Minibinder design against a Paracoccaceae CopG domain protein

This site posed a problem of mixed chemistry. It was a largely helical surface on which exposed aromatic and aliphatic side chains lay beside polar groups and charges of both signs, so a binder had to cover nonpolar surface while accommodating the charges around it. The target was a ribbon-helix-helix CopG domain-containing protein from Paracoccaceae, and the sequence used may represent only one domain of it. The starting binder was an acidic, three-helix protein of 65 residues.

Target sequence: MQKGSIFLMKKFSVALPDELYDAVTERAALEGINISDVVRDTLAREFAFKPHRTIGEVAMEAIRAGATNQQTLAHVHKLFPDSNASAASIAWYRMTLRKEGEAVPTDREAKVAAKWP

Starting binder sequence: SEDEDEDLRSLARKILDKYLYPEMAHEFKDRESFQAAIAEIIENASDEDLEEFAEEIAEEFDFEE

Predicted starting complex, target first:
Amino acid sequence: MQKGSIFLMKKFSVALPDELYDAVTERAALEGINISDVVRDTLAREFAFKPHRTIGEVAMEAIRAGATNQQTLAHVHKLFPDSNASAASIAWYRMTLRKEGEAVPTDREAKVAAKWP
Amino acid sequence: SEDEDEDLRSLARKILDKYLYPEMAHEFKDRESFQAAIAEIIENASDEDLEEFAEEIAEEFDFEE
């Protein structure tokens, strides 16, 4: 198993009683997150797991801090040298943040502002 | 009044589906889930964001064939 390849999360299926499924679904809707996020967070709390930062989380943090796509990609590869992330992946994360209404710059704006060290 | 916006969105969706899905397949349950996610984002993205994204993809994948 390659160290640092965190795009590969393990998946499994589990059957839930209807009442539990509804409770998880209600929590997800209230918090504005996916059902899987509710389950993952709940399991993390039960097992006292402190998740590693994912490639997506690192990328989005850099984008919010004003990094260009290329700066973000270099940052991701430095932290996750075995990552298969690409500039396309970074552009996807940027577009996702902007679609959700976050005030992150476009790549062009980031190049002009030059805020990322 | 938004035919040009629809053309950009169609192009962006095709690029994402063809070129990016192989890199991101592990983050989605299946291809249909990926396609739904990209459709939502593409539908709501501004023209500026779509143009910038298309430029990045073109540089990365050379989709002119």

All structures and binding effects described here were computed, and none was measured. Each design was made from, and compared with, the best one so far, called the parent. Mutations always refer to the binder, and residues of the target are marked as such.

Design 1. His26→Asn changed a first-helix residue that only grazed target Leu8. Predicted binding stayed about the same. The asparagine found no lasting partner on the target, and the histidine's marginal contact had probably been worth little. The starting binder remained the parent.

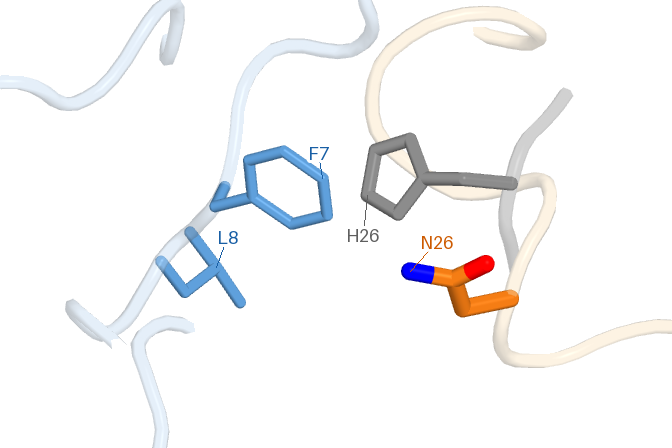
His26→Asn near target Phe7 and Leu8, with the old side chain in gray, the new one in orange and target residues in blue. Throughout, dashed lines are the polar contacts of just the one model drawn; some don't hold up in repeat predictions, and the text doesn't count them.

Design 2. Met24→Leu replaced a first-helix side chain that rested against target Trp92. The modelled interaction got stronger. Leucine reached both Trp92 and Tyr93 of the target, and binder Glu23 gained a hydrogen bond to the backbone of target Ser86, although binder Leu20 lost touch with the tryptophan. A branched, less flexible side chain may have fitted the two aromatic rings more snugly than methionine did. This design became the parent.

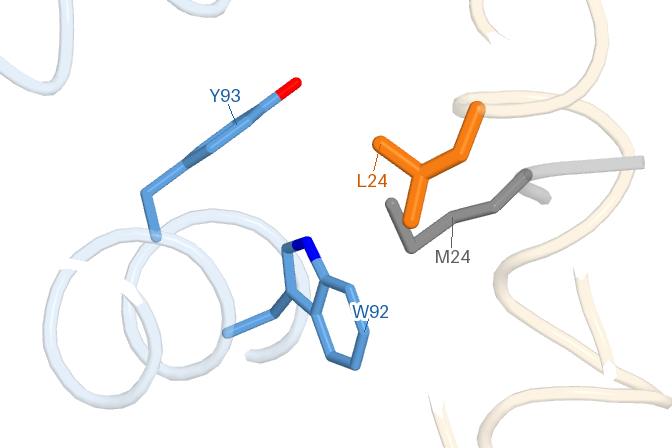
Met24→Leu beside target Trp92 and Tyr93.

Design 3. Phe53→Met removed a third-helix ring that lay against target Ala91, Trp92 and Met95. There was no real change in predicted binding. Methionine kept the contacts with target Ala91 and Met95 but not with Trp92, which was met instead by binder Leu20, Phe34 and Ala37. Binder Ile42 and Ala45 lost contact with target Met95. The nonpolar contacts seemed to have been redistributed with little net effect, and the parent kept its phenylalanine.

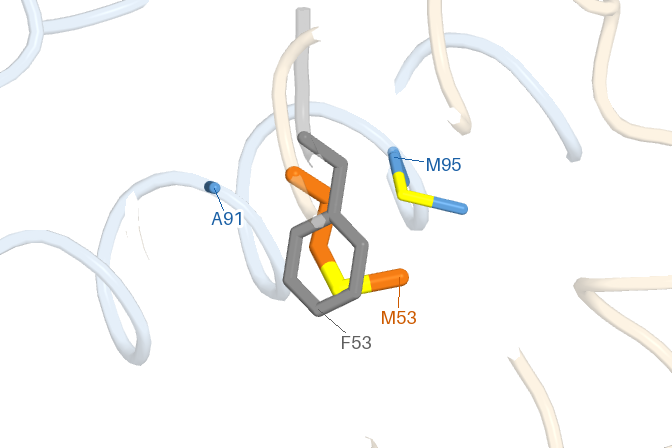
Phe53→Met with target Ala91 and Met95, the old binder superimposed on the new pose.

Design 4. Phe53→Glu put a carboxylate in place of the same ring, amid target Ala91, Trp92 and Met95. This design was predicted to bind far worse, and the binder could no longer be placed reliably on the target. There were therefore no new contacts to interpret. Since methionine had been tolerated, the likely cause was the cost of burying a charge in a nonpolar patch, more than the loss of an aromatic ring. The mutation was discarded.

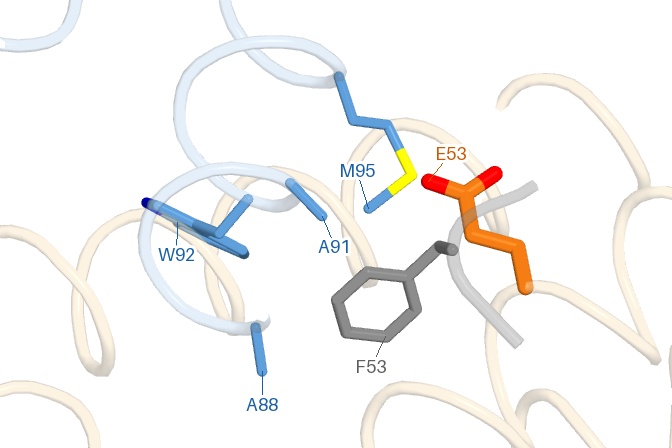
Phe53→Glu superimposed on the parent's pose, with target Ala88, Ala91, Trp92 and Met95.

Design 5. Glu2→Gln neutralized a residue at the start of the first helix that had no consistent contact with the target. Predicted binding improved. The glutamine did not engage the target either, so the contacts did not explain the gain. An effect of trimming the binder's large negative charge was possible but unproven. Gln2 was carried forward in the new parent.

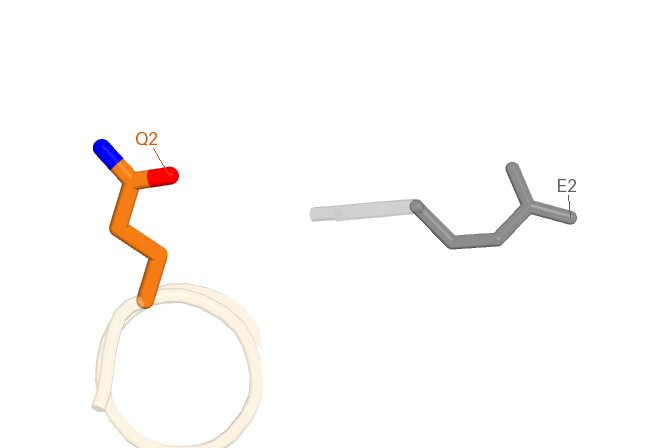
Glu2→Gln with the old binder superimposed on the new pose and no target residue near enough to be shown.

Design 6. Glu48→Thr shortened a third-helix residue that leaned on target Thr106 and sat near the negative charge of target Glu109. The modelled interaction became weaker. Threonine removed the possible repulsion but only brushed target Thr106. The longer side chain's contact may have been worth more than that repulsion cost, and a β-branched residue is also less favorable in a helix. Glu48 was retained.

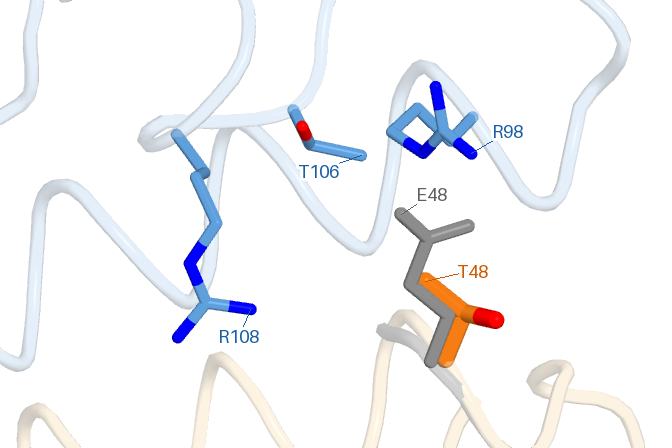
Glu48→Thr near target Arg98, Thr106 and Arg108.

Design 7. Glu55→Lys reversed the charge of a third-helix residue that formed a salt bridge with target Arg108. The result was predicted to bind worse. Lysine made no stable contact with the target. Binder Glu48 took up a salt bridge with the arginine, and binder Glu52 gained a hydrogen bond to target Thr106, but these apparently did not make up for replacing an attractive charge with a repulsive one. The parent was unchanged.

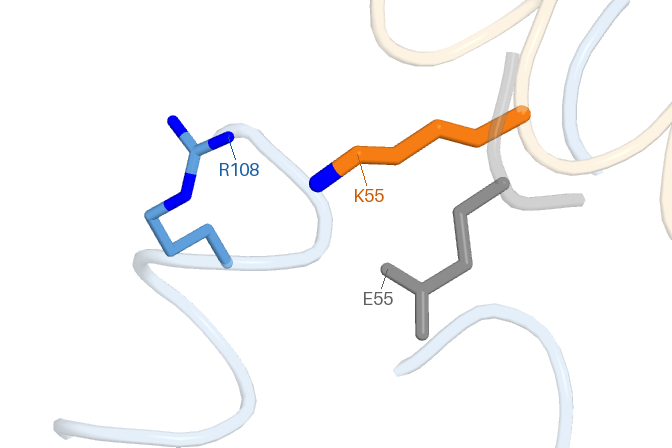
Glu55→Lys beside target Arg108.

Design 8. Glu52→Met altered a third-helix residue with an extensive polar network. The glutamate lay along target Thr106 and Asp107, hydrogen-bonded to the backbone of target Asp107 and Arg108, and formed a salt bridge with that arginine. With methionine, the modelled interaction got much weaker. Only the contact with target Thr106 survived at this position, and binder Ile42 and Ala45 also came away from target Met95. The carboxylate had probably anchored this end of the interface, accepting backbone hydrogen bonds in a way that methionine could not match. The mutation was dropped.

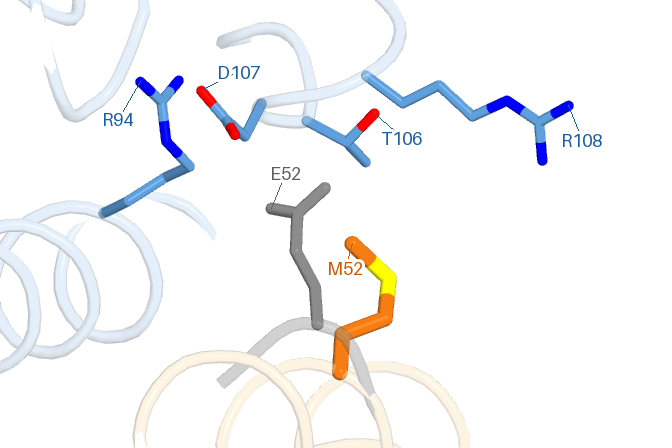
Glu52→Met among target Arg94, Thr106, Asp107 and Arg108.

Design 9. Glu27→Gln swapped acid for amide at a first-helix residue that lay against target Tyr93 and hydrogen-bonded to it. Binding was predicted to be worse. Glutamine kept the hydrogen bond but not the close packing, and binder Glu23, one turn away, lost its contact with target Asn84 and its hydrogen bonds to target Ser86. A neutral amide is generally a weaker acceptor than a carboxylate, which may have loosened this whole edge. The parent kept Glu27.

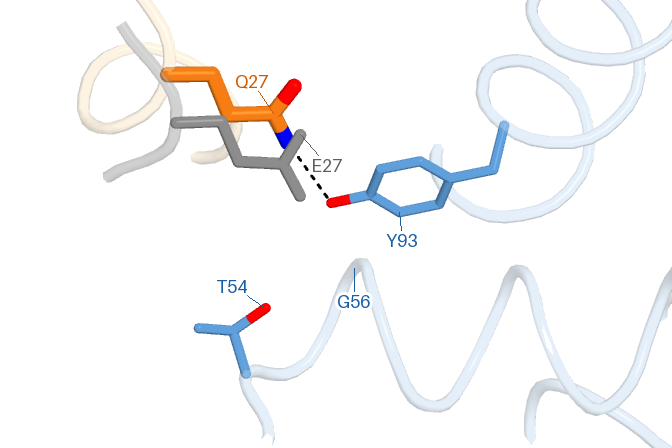
Glu27→Gln with target Thr54, Gly56 and Tyr93.

Design 10. Ile41→Val trimmed a methyl group from a second-helix residue seated on target Trp92, Met95 and Thr96. The change strengthened the modelled interaction. Valine still touched target Trp92 and Met95, and met Lys99 in place of Thr96, while binder Glu40 came near the negative charge of target Glu100. The smaller nonpolar side chain may have let the helices settle closer together. This design took over as the parent.

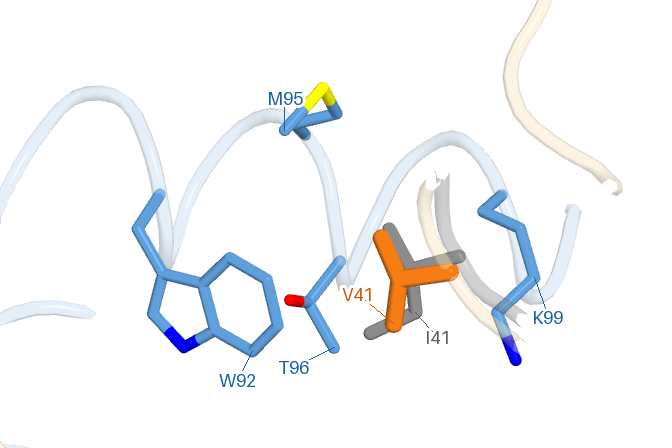
Ile41→Val against target Trp92, Met95, Thr96 and Lys99.

Design 11. Ala37→Lys/Asn44→Gly changed two second-helix positions, where the alanine had skimmed target Trp92 and the asparagine had rested on target Lys99. The pair was predicted to bind better. Lys37 lay against target Trp92 and formed a salt bridge with target Glu100, whereas Gly44 kept only a faint contact with target Lys99. Binder Val41 also reached target Thr96. Lysine plausibly suited the spot, offering methylene groups to the ring and a positive tip to the acid, but neither mutation was tested alone. Both passed into the new parent.

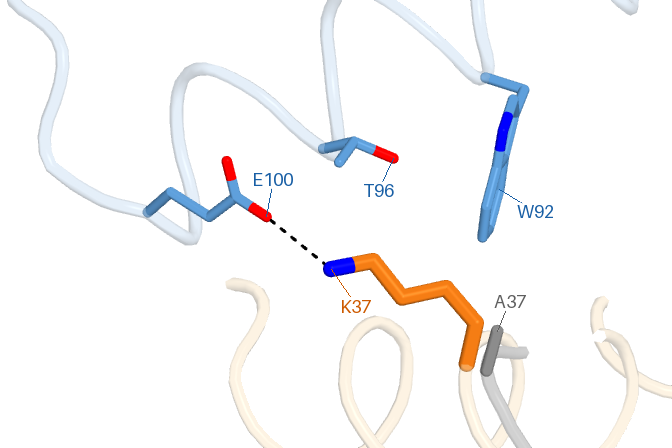
Ala37→Lys with target Trp92, Thr96 and Glu100.

Design 12. Lys37→Ile/Val41→Ser replaced the lysine that spanned target Trp92 and Glu100, along with the valine that touched target Trp92, Met95, Thr96 and Lys99. Predicted binding fell sharply. Ile37 could not form the salt bridge and hardly reached the tryptophan, which was the only contact left to Ser41. Farther off, binder Glu52 lost its salt bridge with target Arg108. Losing a charge pair and putting a small polar residue on nonpolar surface could both have contributed, in unknown shares. Neither mutation was kept.

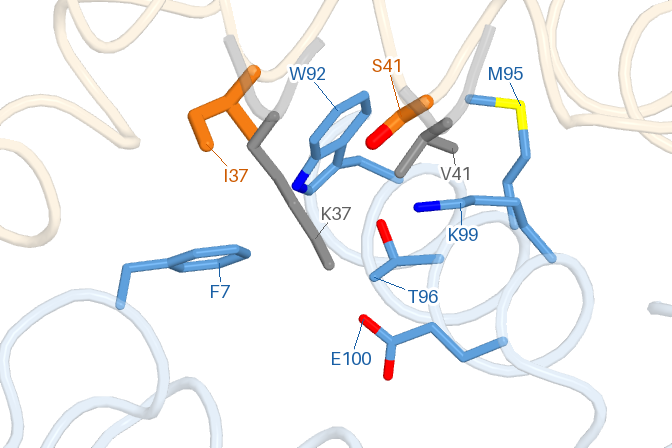
Lys37→Ile/Val41→Ser with target Phe7, Trp92, Met95, Thr96, Lys99 and Glu100.

Design 13. Leu20→Thr changed a first-helix residue that covered target Ala88. The modelled interaction was far weaker than the parent's. Threonine left the alanine and touched target Ser89 instead. Being shorter and partly polar, it probably sealed this side of the nonpolar patch poorly, and it may also have destabilized the binder's helix. Leu20 stayed.

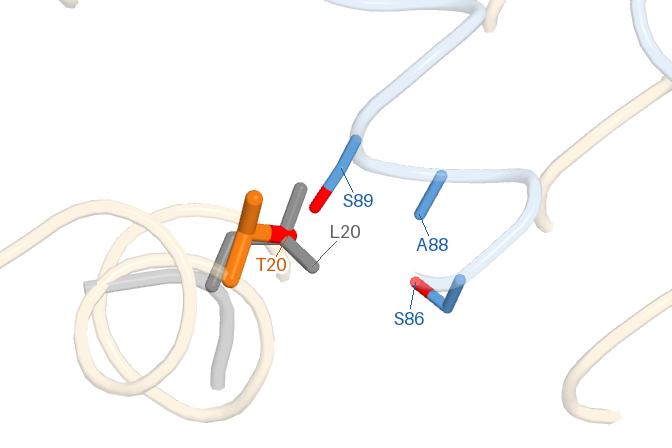
Leu20→Thr near target Ser86, Ala88 and Ser89.

Design 14. Glu56→Ala/Glu60→Ser removed two acids from the third helix. Glu56 had hydrogen-bonded to target Asn69 and touched target Ala87 and Ala91, while sitting near the negative charge of target Asp107. Glu60 had hydrogen-bonded to target Ser86 and to the backbone of target Ala88, against which it also rested. The design was predicted to bind about as well as the parent. Ala56 made only glancing contacts, Ser60 kept the backbone hydrogen bond, and binder Phe61 moved onto target Ala88. Relief from repulsion may have offset the lost contacts, or those contacts may have mattered little. The parent stood.

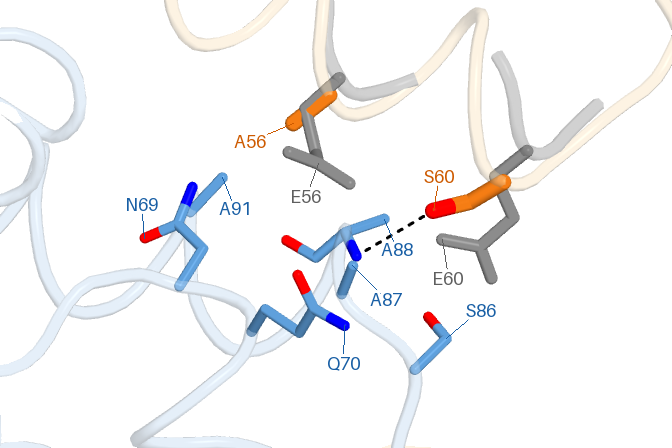
Glu56→Ala/Glu60→Ser with target Asn69, Gln70, Ser86, Ala87, Ala88 and Ala91.

Design 15. Leu11→Met altered a first-helix residue that made no regular contact with the target. The modelled interaction was essentially unchanged. Methionine likewise stayed clear of the target, although binder Ile57 picked up a contact with target Ala88. A conservative swap away from the interface presumably had little to act on, and it was not adopted.

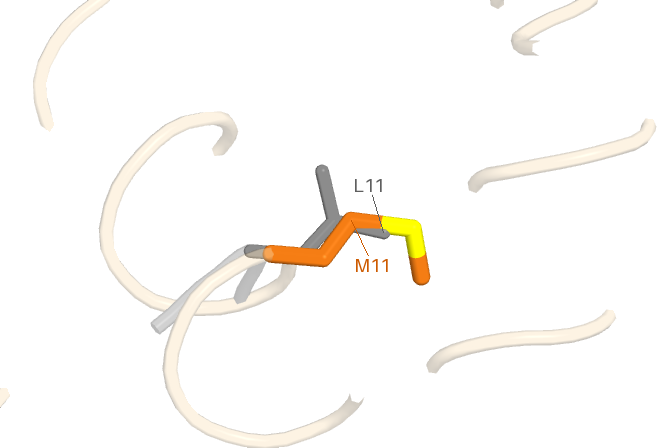
Leu11→Met, with no target residue within drawing distance.

Design 16. Leu16→Ile/Glu56→Arg/Glu60→Asn combined a change in the first helix with two in the third. Leu16 had touched target Trp92. Glu56 had hydrogen-bonded to target Asn69 and lain by target Ala87, Ala91 and Asp107, and Glu60 had hydrogen-bonded to target Ser86 and the Ala88 backbone. Together the mutations were predicted to improve binding. Ile16 kept the tryptophan contact, and Asn60 only grazed target Ala87 and Ala88. Arg56 formed a salt bridge with target Asp107, although it also approached the positive charges of target Arg108 and Lys111. Turning a repulsion into an attraction was a plausible source of the gain, but the arginine was never tested separately. All three mutations entered the new parent.

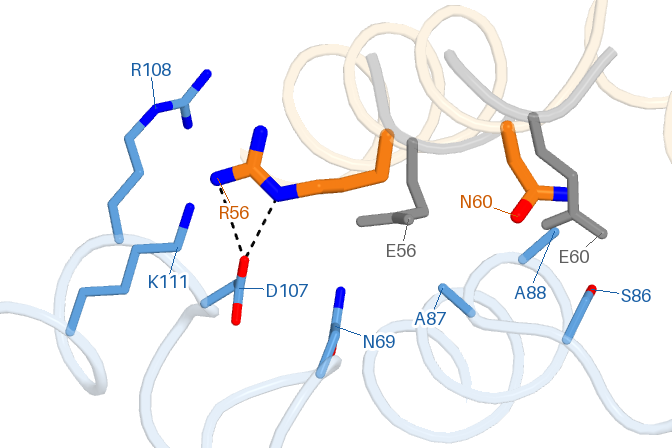
Glu56→Arg/Glu60→Asn with target Asn69, Ser86, Ala87, Ala88, Asp107, Arg108 and Lys111.

Design 17. Glu23→Gln/Phe53→Leu/Asn60→Ala touched three parts of the interface. Glu23, in the first helix, had lain along the target loop from Asn84 to Ser86 and hydrogen-bonded to target Ser86 and Ser89. Phe53 had sat on target Ala91, Trp92 and Met95, and Asn60 had made only light contacts. The modelled interaction weakened. Gln23 still bonded to both serines, but its backbone hydrogen bond shifted from target Ser86 to Asn84. Leu53 kept the phenylalanine's partners, and Ala60 remained peripheral. With so much preserved, the contacts gave no clear explanation, and no single mutation could be blamed. All three were set aside.

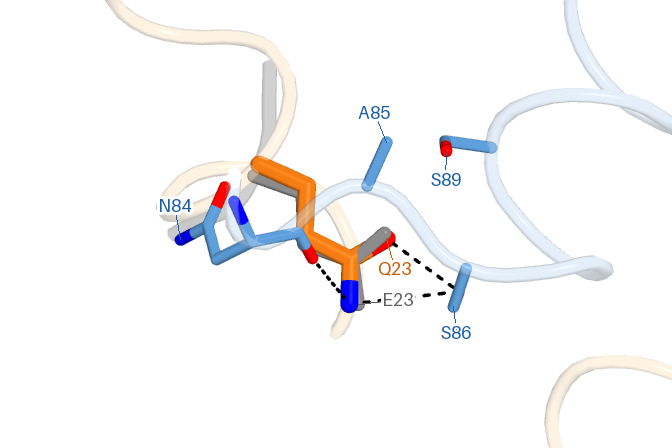
Glu23→Gln with target Asn84, Ala85, Ser86 and Ser89.

Design 18. Ile38→Val shortened a second-helix residue that was in only slight contact with target Trp92. Predicted binding was little different. Valine sat more fully against the ring, and binder Asn60 gained a hydrogen bond to target Ser86, yet neither brought a net gain. The position appeared to accept either branched side chain, and the parent kept its isoleucine.

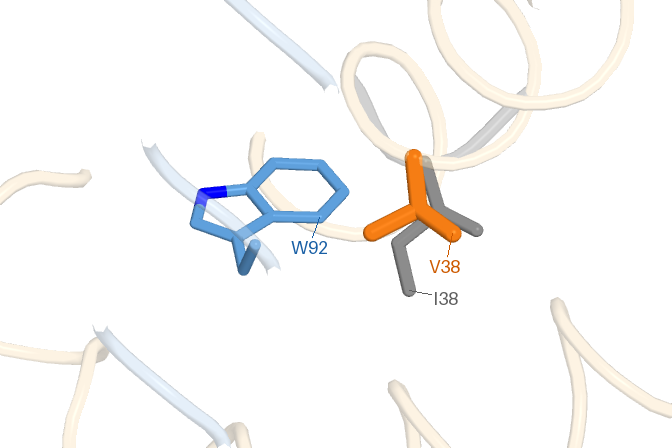
Ile38→Val beside target Trp92.

The best design overall was design 16, which carried Glu2→Gln/Leu16→Ile/Met24→Leu/Ala37→Lys/Ile41→Val/Asn44→Gly/Glu56→Arg/Glu60→Asn. It was predicted to bind far better than the starting binder, and its interface was modelled with confidence.

Final binder sequence: SQDEDEDLRSLARKIIDKYLYPELAHEFKDRESFQAKIAEVIEGASDEDLEEFAERIAENFDFEE

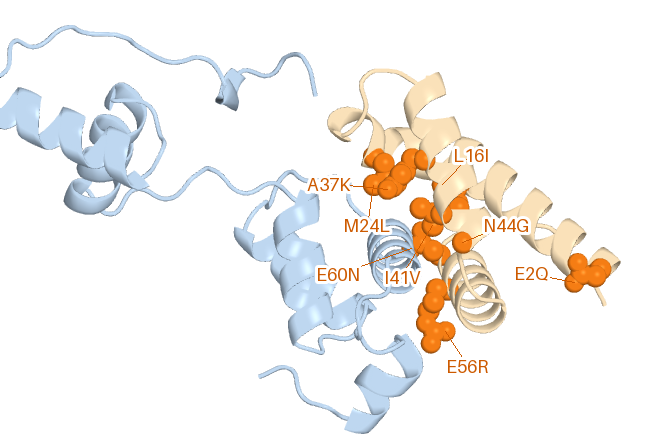
The final complex, with the target in pale blue, the binder in pale orange and side chains that differ from the start as orange spheres.

The predictions favored a nonpolar center over target Ala88, Ala91, Trp92 and Met95, supplied chiefly by binder Ile16, Leu20, Leu24, Val41 and Phe53. Fit seemed to matter more than bulk, since leucine outperformed methionine at position 24, valine outperformed isoleucine at 41, and methionine could stand in for phenylalanine at 53. Around that center they favored charges matched to their local partners. Binder Glu52 held the backbone of target Asp107 and Arg108, Glu55 paired with that arginine, Glu27 bonded to target Tyr93, and Glu48 was preferred to threonine. Binder Glu23 at the target's Ser86 loop, Glu40 opposite target Lys99 and Asp49 opposite target Arg98 persisted from the start but were not tested individually. Binder Lys37 facing target Glu100 and Arg56 facing target Asp107 belonged to improved designs, though only alongside other mutations. The changes to avoid, on these predictions, were a charge at position 53, a short polar residue at 20, the combined loss of Lys37 and Val41, a positive charge at 55, and removal of the carboxylate at 27 or, especially, at 52.